The starting design is an antibody Fv modelled against a TonB C-terminal domain-containing protein from Betaproteobacteria, with its CDR-H3 lying along one of the target's strands. Every statement about binding here is a prediction drawn from a modelled interface, with structures and outcomes computed rather than measured. Numbering runs sequentially along each chain, without an antibody scheme.

Target: MVCPTQVKPELPRRALQEGTSGVVRAQARISGGVVKEVTILSGPRVFHAAVRSAMLQYKCVSGADDVIAVQEFEFKIE

Starting design: VH: EVQLQQSGAELVKPGASVKLSCTSSGFTFTDYYIQWVKQRPEEGLEWIGRINPSYGSTKYDPKFQGKATITVDTSSNTAYLQLNSLTSEDTALYYCTRGSKFLTFVSAYWGQGTLVTVSA VL: DIQMTQSPASLSASVGETVTITCRASGNIITLLSWFQQKQGKSPQLLVYSASNLADGVPSRFSGSGSGTQYSLKINSLQPEDFGTYYCQHSLDLPLTFGGGTKLEIK

Modelled complex:
Amino acid sequence: MVCPTQVKPELPRRALQEGTSGVVRAQARISGGVVKEVTILSGPRVFHAAVRSAMLQYKCVSGADDVIAVQEFEFKIE
Amino acid sequence: EVQLQQSGAELVKPGASVKLSCTSSGFTFTDYYIQWVKQRPEEGLEWIGRINPSYGSTKYDPKFQGKATITVDTSSNTAYLQLNSLTSEDTALYYCTRGSKFLTFVSAYWGQGTLVTVSA
Amino acid sequence: DIQMTQSPASLSASVGETVTITCRASGNIITLLSWFQQKQGKSPQLLVYSASNLADGVPSRFSGSGSGTQYSLKINSLQPEDFGTYYCQHSLDLPLTFGGGTKLEIK
Repeated sequence: MVCPTQVKPELPRRALQEGTSGVVRAQARISGGVVKEVTILSGPRVFHAAVRSAMLQYKCVSGADDVIAVQEFEFKIE
Repeated sequence: EVQLQQSGAELVKPGASVKLSCTSSGFTFTDYYIQWVKQRPEEGLEWIGRINPSYGSTKYDPKFQGKATITVDTSSNTAYLQLNSLTSEDTALYYCTRGSKFLTFVSAYWGQGTLVTVSA
Repeated sequence: DIQMTQSPASLSASVGETVTITCRASGNIITLLSWFQQKQGKSPQLLVYSASNLADGVPSRFSGSGSGTQYSLKINSLQPEDFGTYYCQHSLDLPLTFGGGTKLEIK
């Protein structure tokens, strides 16, 4: 497990109000066990801040080399 | 211990359908994608599609749209691959894999494979 | 869709030799590439993820490298257990395509 501690993104109030669902793909650069940079690759803008905020709080395995990881976050309003 | 246990070999006639199963243990089923991969002799590996067990949402390689249907039963930690309108081209070994949601679909764990033979 | 071109299709080598297998992607895959080993009659096993990170339990004689569209798997000091078929796979976006495979045979 590259990041044993992960934070679940909060569902934004605007997405709840509008009934917006979607998938966000985000890239993390991990260095020294910490997510240093998050780049949103695709997905509805309403979720971008929540995804970025969650990923920056991850606690990851510290290694000699940086790791590039892409994660999908599926948001579904039911 | 992570395990993906697949159903046994199938011998089927052209035009029929078949439904393969993949039962997971040793991890939280809804935390990962379940993916299916086809391997024909001399043709290599082909990714078929994946399912998110949390929502039942699927994505497929366009080559398999209409041919393959992936479903899950979360109460039994089981994913299914249904193949329709079978032809000799569908004779292959079919693997299920556990796809990471974090390292986007990286398949560290594979089932043992299910052989499907389509024969008149 | 991203296509993976893997070379060579087959390779014959002796125990103790060093070999290199390559994959070329049809577009930039930003190091999102995995390498798998498949021995005869067995399921594929992950060797490398994110281009250069060894999966757990993989011997250090394996190394992955590359960026952009060009990626390589290097096997130093081949051992008898290293013979089999090797596949690359990108994970940039769906569908996840594999390279055509490289069959590594003992001479």

Heavy-chain Lys101 and Thr104 pair backbone to backbone with target Glu72 and Val70. Between them, heavy-chain Phe102 sits among target Val2, Cys3, Ile30, Tyr58, Ala69 and Gln71. Heavy-chain Tyr33 and Arg50 make polar contacts with target Glu72, while heavy-chain Asn52 and Ser57 hydrogen-bond to target Glu74. The light chain reaches target Val2, Arg25, Ile68 and Val70. This design is the initial baseline, and any variant that improves on the baseline replaces it.

With heavy-chain Y32I and R50L together, predicted affinity falls sharply. In the baseline, heavy-chain Tyr32 only grazes target Met1, whereas heavy-chain Arg50 forms a salt bridge with target Glu72. The variant cannot be placed reliably, so its contacts are unknown. Leucine cannot pair with a carboxylate, which makes the salt bridge a plausible loss, but the two edits are not separated.

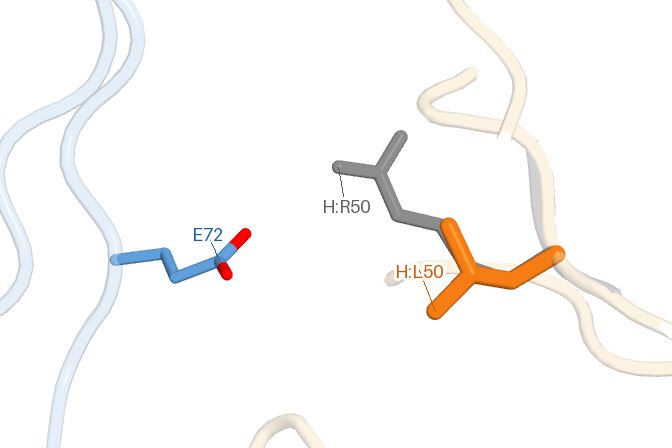
Heavy-chain R50L is laid onto the earlier design's pose, with the old side chain gray, the new one orange and target Glu72 blue. Only one of the repeated predictions is pictured each time, with dashes for its possible hydrogen bonds; the text follows the consensus of the predictions, so the two can differ.

Heavy-chain Y55N, in CDR-H2, makes predicted affinity fall. The tyrosine rests against target Glu74 and Lys76; the asparagine hydrogen-bonds to Glu74 but gives up that packing. The backbone bond from heavy-chain Lys101 to target Glu72 also disappears. A broad ring may be worth more here than another polar contact.

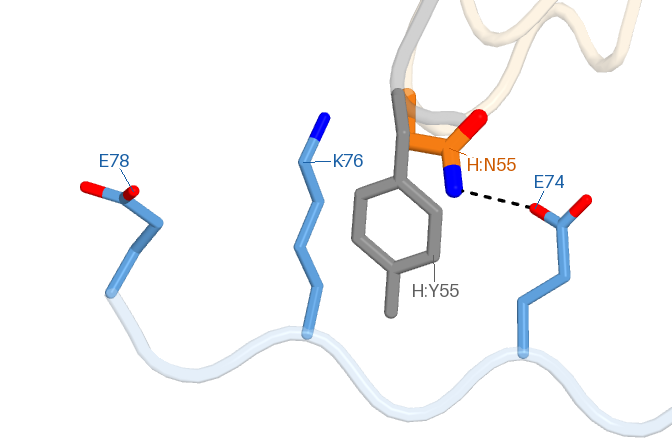
Heavy-chain Y55N is shown beside target Glu74, Lys76 and Glu78.

The next variant combines heavy-chain L103F with light-chain A55E, and predicted affinity rises. In CDR-H3, the leucine touches target Val2 and Ala69, while the phenylalanine lies against target Val67 and Ala69. Heavy-chain Thr104 trades a hydrogen bond to the backbone of target Val70 for one to that of Glu72, and heavy-chain Lys101 loses its backbone pairing. Light-chain position 55 makes no lasting target contact in either form. The ring may cover the nonpolar strand better, though neither edit is tested alone. Both enter the baseline.

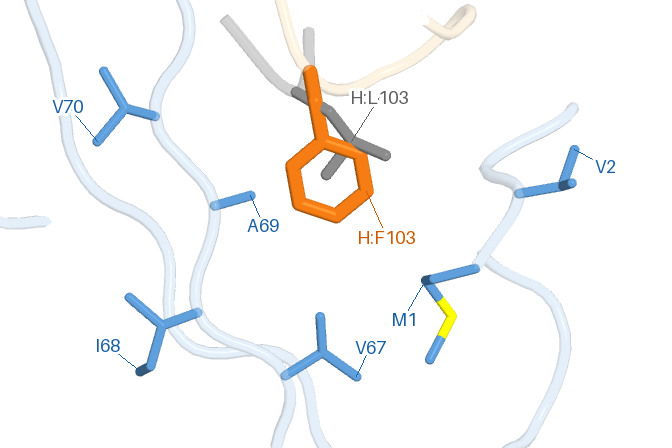
Heavy-chain L103F is shown among target Met1, Val2 and Val67 through Val70.

For heavy-chain Y55S paired with light-chain D93S, predicted affinity falls steeply. The baseline tyrosine lies against target Glu74 and Lys76, and the aspartate just brushes target Arg25. No dependable arrangement emerges for the variant. The result fits a need for the ring at heavy-chain position 55, although the light-chain edit may contribute.

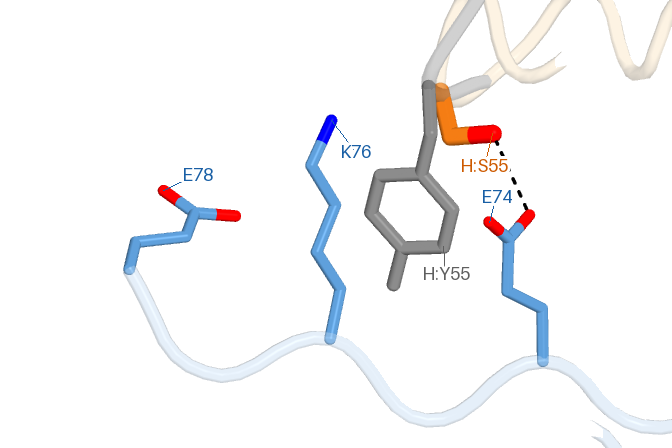
Heavy-chain Y55S appears with target Glu74, Lys76 and Glu78.

Light-chain L32K, in CDR-L1, brings a large fall in predicted affinity. The leucine covers target Ile68 and Val70, and with lysine the complex has no trustworthy geometry. A likely reason is the cost of taking a charged amine out of water and setting it against nonpolar side chains.

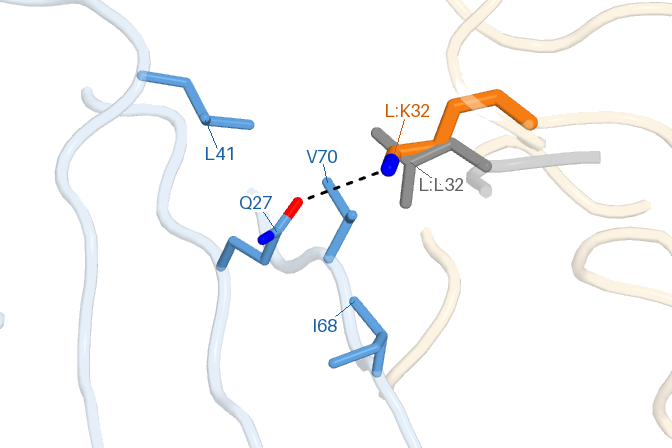
Light-chain L32K is drawn with target Gln27, Leu41, Ile68 and Val70.

Under light-chain D93Y, in CDR-L3, predicted affinity falls. Aspartate and tyrosine both make only marginal contact with target Arg25, so the contacts do not explain the difference. Removing a negative charge near the arginine may weaken a longer-range attraction.

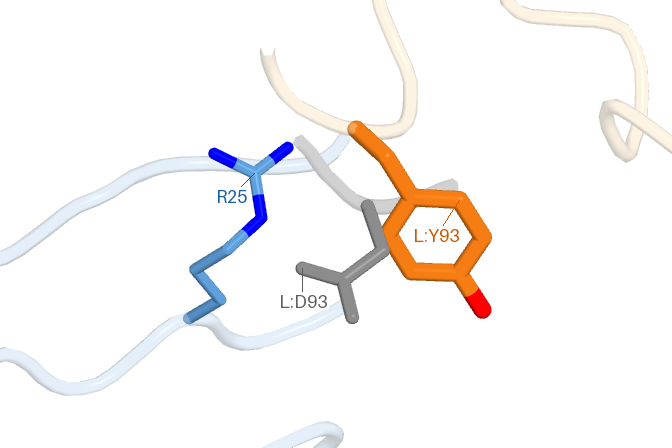
Light-chain D93Y is shown next to target Arg25.

Heavy-chain S57H changes CDR-H2, and predicted affinity falls. Like the serine, the histidine hydrogen-bonds to target Glu74, and it adds packing against that residue. Nothing is visibly lost, though the bulkier ring may fit less comfortably where several binder side chains converge.

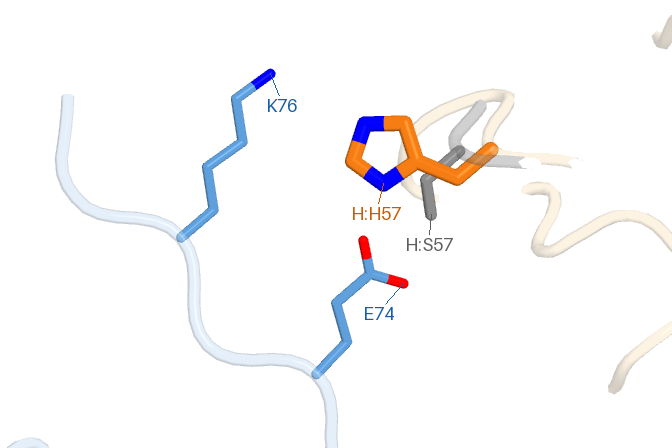
Heavy-chain S57H appears beside target Glu74 and Lys76.

When light-chain S50M and N53P are made together in CDR-L2, predicted affinity falls. The serine hydrogen-bonds to the backbone of target Ile68, whereas the methionine merely skims Ile68 and Val70. The asparagine touches target Val67, but the proline has no steady contact, and heavy-chain Phe103 loses hold of that valine too. This end of the strand seems less well held, with the share of each edit unknown.

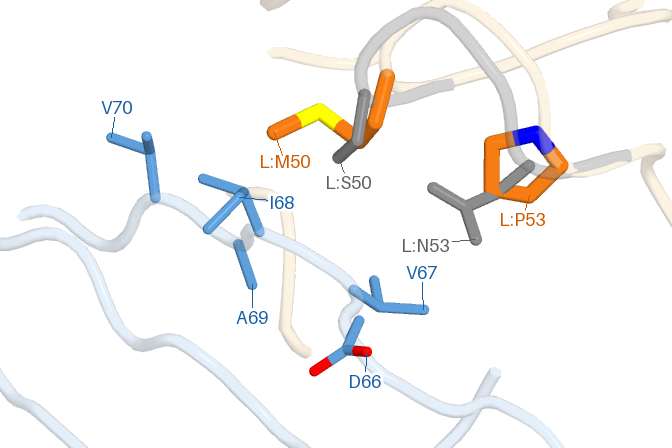
Light-chain S50M and N53P are shown along target Asp66 through Val70.

With heavy-chain N52K, predicted affinity falls a long way. The CDR-H2 asparagine hydrogen-bonds to target Glu74, and the lysine variant finds no convincing placement. Lysine might seem a natural partner for glutamate, but the position probably depends on the reach and geometry of a shorter side chain.

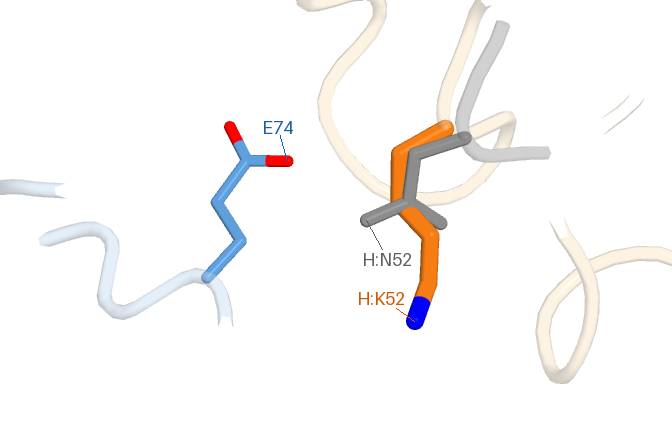
Heavy-chain N52K is drawn with target Glu74.

Heavy-chain S57R and K101E together give a sharp fall in predicted affinity. The arginine replaces the serine's hydrogen bond to target Glu74 with a salt bridge and packing, and also reaches target Val23. The lysine grazes target Gln6, while the glutamate brushes target Cys3, Gln6 and Gln71. These contacts do not account for so large a loss, and a new salt bridge is evidently no guarantee of improvement.

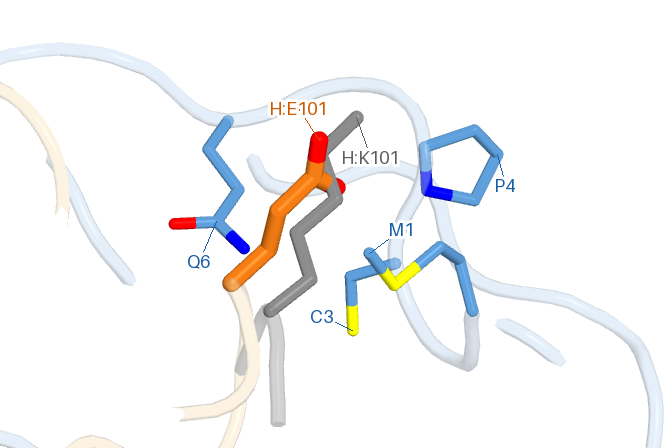
Heavy-chain K101E is shown near target Met1, Cys3, Pro4 and Gln6.

With heavy-chain S57R alone, predicted affinity falls, though less than for the pair. The arginine lies against target Val23 and Glu74 with neither the serine's hydrogen bond nor a salt bridge. Light-chain Asp93 gains packing with target Arg25, and heavy-chain Thr104 loses it with target Glu72. The comparison suggests that heavy-chain K101E adds a cost of its own, perhaps by bringing negative charge toward an acidic strand.

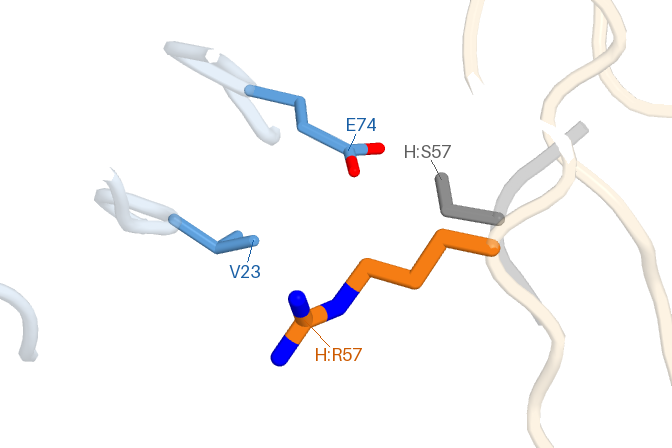
Heavy-chain S57R appears with target Val23 and Glu74.

Heavy-chain F105Y adds a hydroxyl in CDR-H3, and predicted affinity rises. The phenylalanine contacts target Arg25 and Glu72; the tyrosine stays against Glu72 and now hydrogen-bonds to it. Light-chain Asp93 also settles against target Arg25. The gain plausibly comes from giving the carboxylate another donor while preserving the ring. The edit joins the baseline.

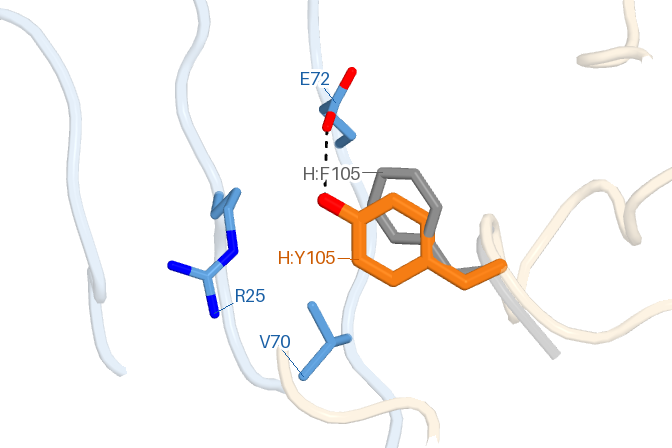
Heavy-chain F105Y is shown with target Arg25, Val70 and Glu72.

In the variant carrying heavy-chain F102H and light-chain L32I, predicted affinity falls steeply. The phenylalanine occupies a largely nonpolar patch formed by target Val2, Cys3, Gln6, Ala28, Ile30, Tyr58 and Ala69. The histidine engages only target Gln6 and Gln71, through hydrogen bonds and packing. The light-chain isoleucine keeps the leucine's contacts with target Ile68, Ala69 and Val70. Lost hydrophobic burial in the heavy chain is therefore the likelier cause, although no variant isolates it.

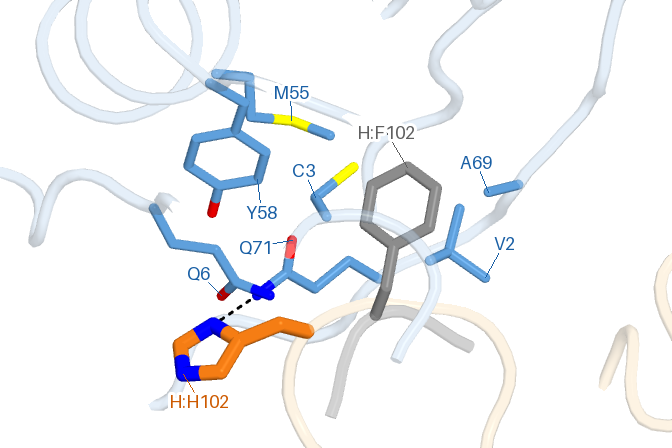
Heavy-chain F102H is drawn among target Val2, Cys3, Gln6, Met55, Tyr58, Ala69 and Gln71.

Heavy-chain A108G, at the base of CDR-H3, makes predicted affinity fall. Neither residue holds a target contact, yet the interface shifts. Heavy-chain Lys101 loses a backbone hydrogen bond to target Gln71, heavy-chain Thr104 loses packing there, and light-chain Leu32 leaves target Ile68. In return, heavy-chain Phe102 reaches target Gln71 and heavy-chain Thr104 gains a bond to the backbone of target Val70. The alanine may help set the loop's shape.

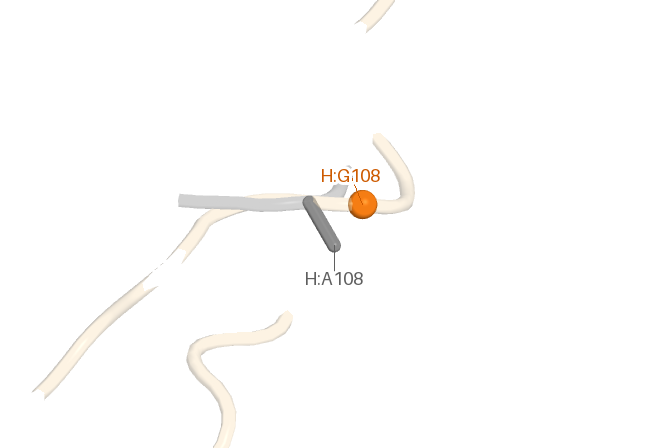
Heavy-chain A108G is shown with no target residue close enough to draw.

With heavy-chain S57N, predicted affinity falls sharply. The asparagine touches target Glu74 but lacks the serine's hydrogen bond. Histidine, arginine and asparagine all fare worse than serine, which suggests that a small hydroxyl side chain fits best, though size alone does not explain why this loss is so large.

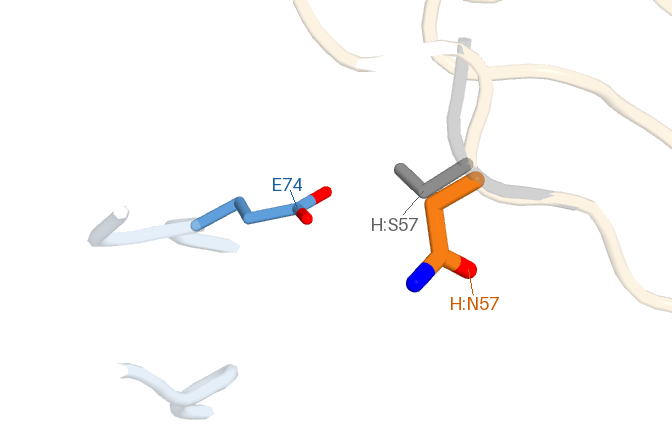
Heavy-chain S57N appears beside target Glu74.

Heavy-chain S100G removes a side chain in CDR-H3, and predicted affinity rises. Neither serine nor glycine has a persistent target contact, and the visible change is that light-chain Ile30 now meets target Gln27. Glycine may let the loop adopt a more favorable backbone shape, but the contacts leave the cause open. The edit is kept.

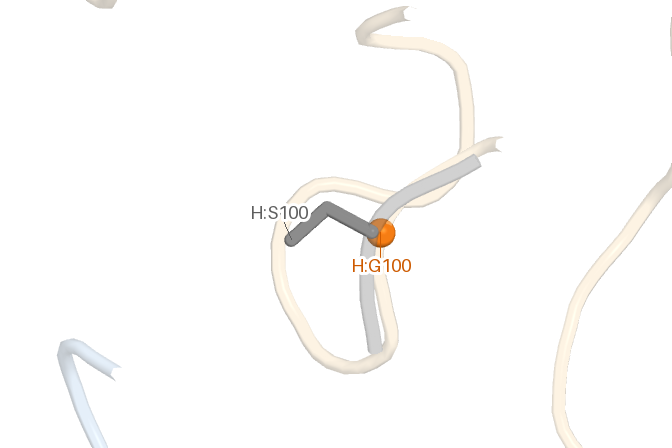
Heavy-chain S100G is shown without target residues, none being near enough to draw.

The best design carries heavy-chain S100G, L103F and F105Y with light-chain A55E. Its predicted affinity is far above that of the start, and its interface is modelled with confidence.

Final design: VH: EVQLQQSGAELVKPGASVKLSCTSSGFTFTDYYIQWVKQRPEEGLEWIGRINPSYGSTKYDPKFQGKATITVDTSSNTAYLQLNSLTSEDTALYYCTRGGKFFTYVSAYWGQGTLVTVSA VL: DIQMTQSPASLSASVGETVTITCRASGNIITLLSWFQQKQGKSPQLLVYSASNLEDGVPSRFSGSGSGTQYSLKINSLQPEDFGTYYCQHSLDLPLTFGGGTKLEIK

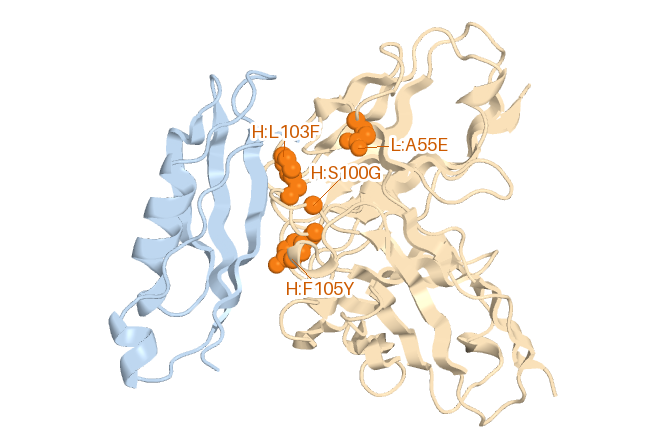
The whole final complex shows the target in pale blue, the binder in pale orange and the side chains that differ from the start as orange spheres.

The predictions favor a binder that follows the target strand from Val67 to Glu74, with heavy-chain Thr104 paired to its backbone. The nonpolar stretch and its neighbors call for hydrophobic cover: phenylalanine at heavy-chain 102 against target Cys3, Ala28, Ile30, Tyr58 and Ala69, another at heavy-chain 103 over target Val2, Val67 and Ala69, and light-chain Leu32 across target Ile68 to Val70. The acidic stretch calls for well-placed donors, with heavy-chain Tyr33, Arg50 and Tyr105 around target Glu72, and compact heavy-chain Asn52 and Ser57 at target Glu74, beside the ring of heavy-chain Tyr55. At the edges, light-chain Ser50 bonds to the backbone of target Ile68, and light-chain Asp93 forms a salt bridge with target Arg25.

The predictions disfavor charged or polar side chains on the nonpolar patches, larger residues at heavy-chain 52 and 57, loss of the ring at heavy-chain 55, and probably an acid at heavy-chain 101. Positions away from the target need judging one at a time, since glycine is favored at heavy-chain 100 and disfavored at heavy-chain 108.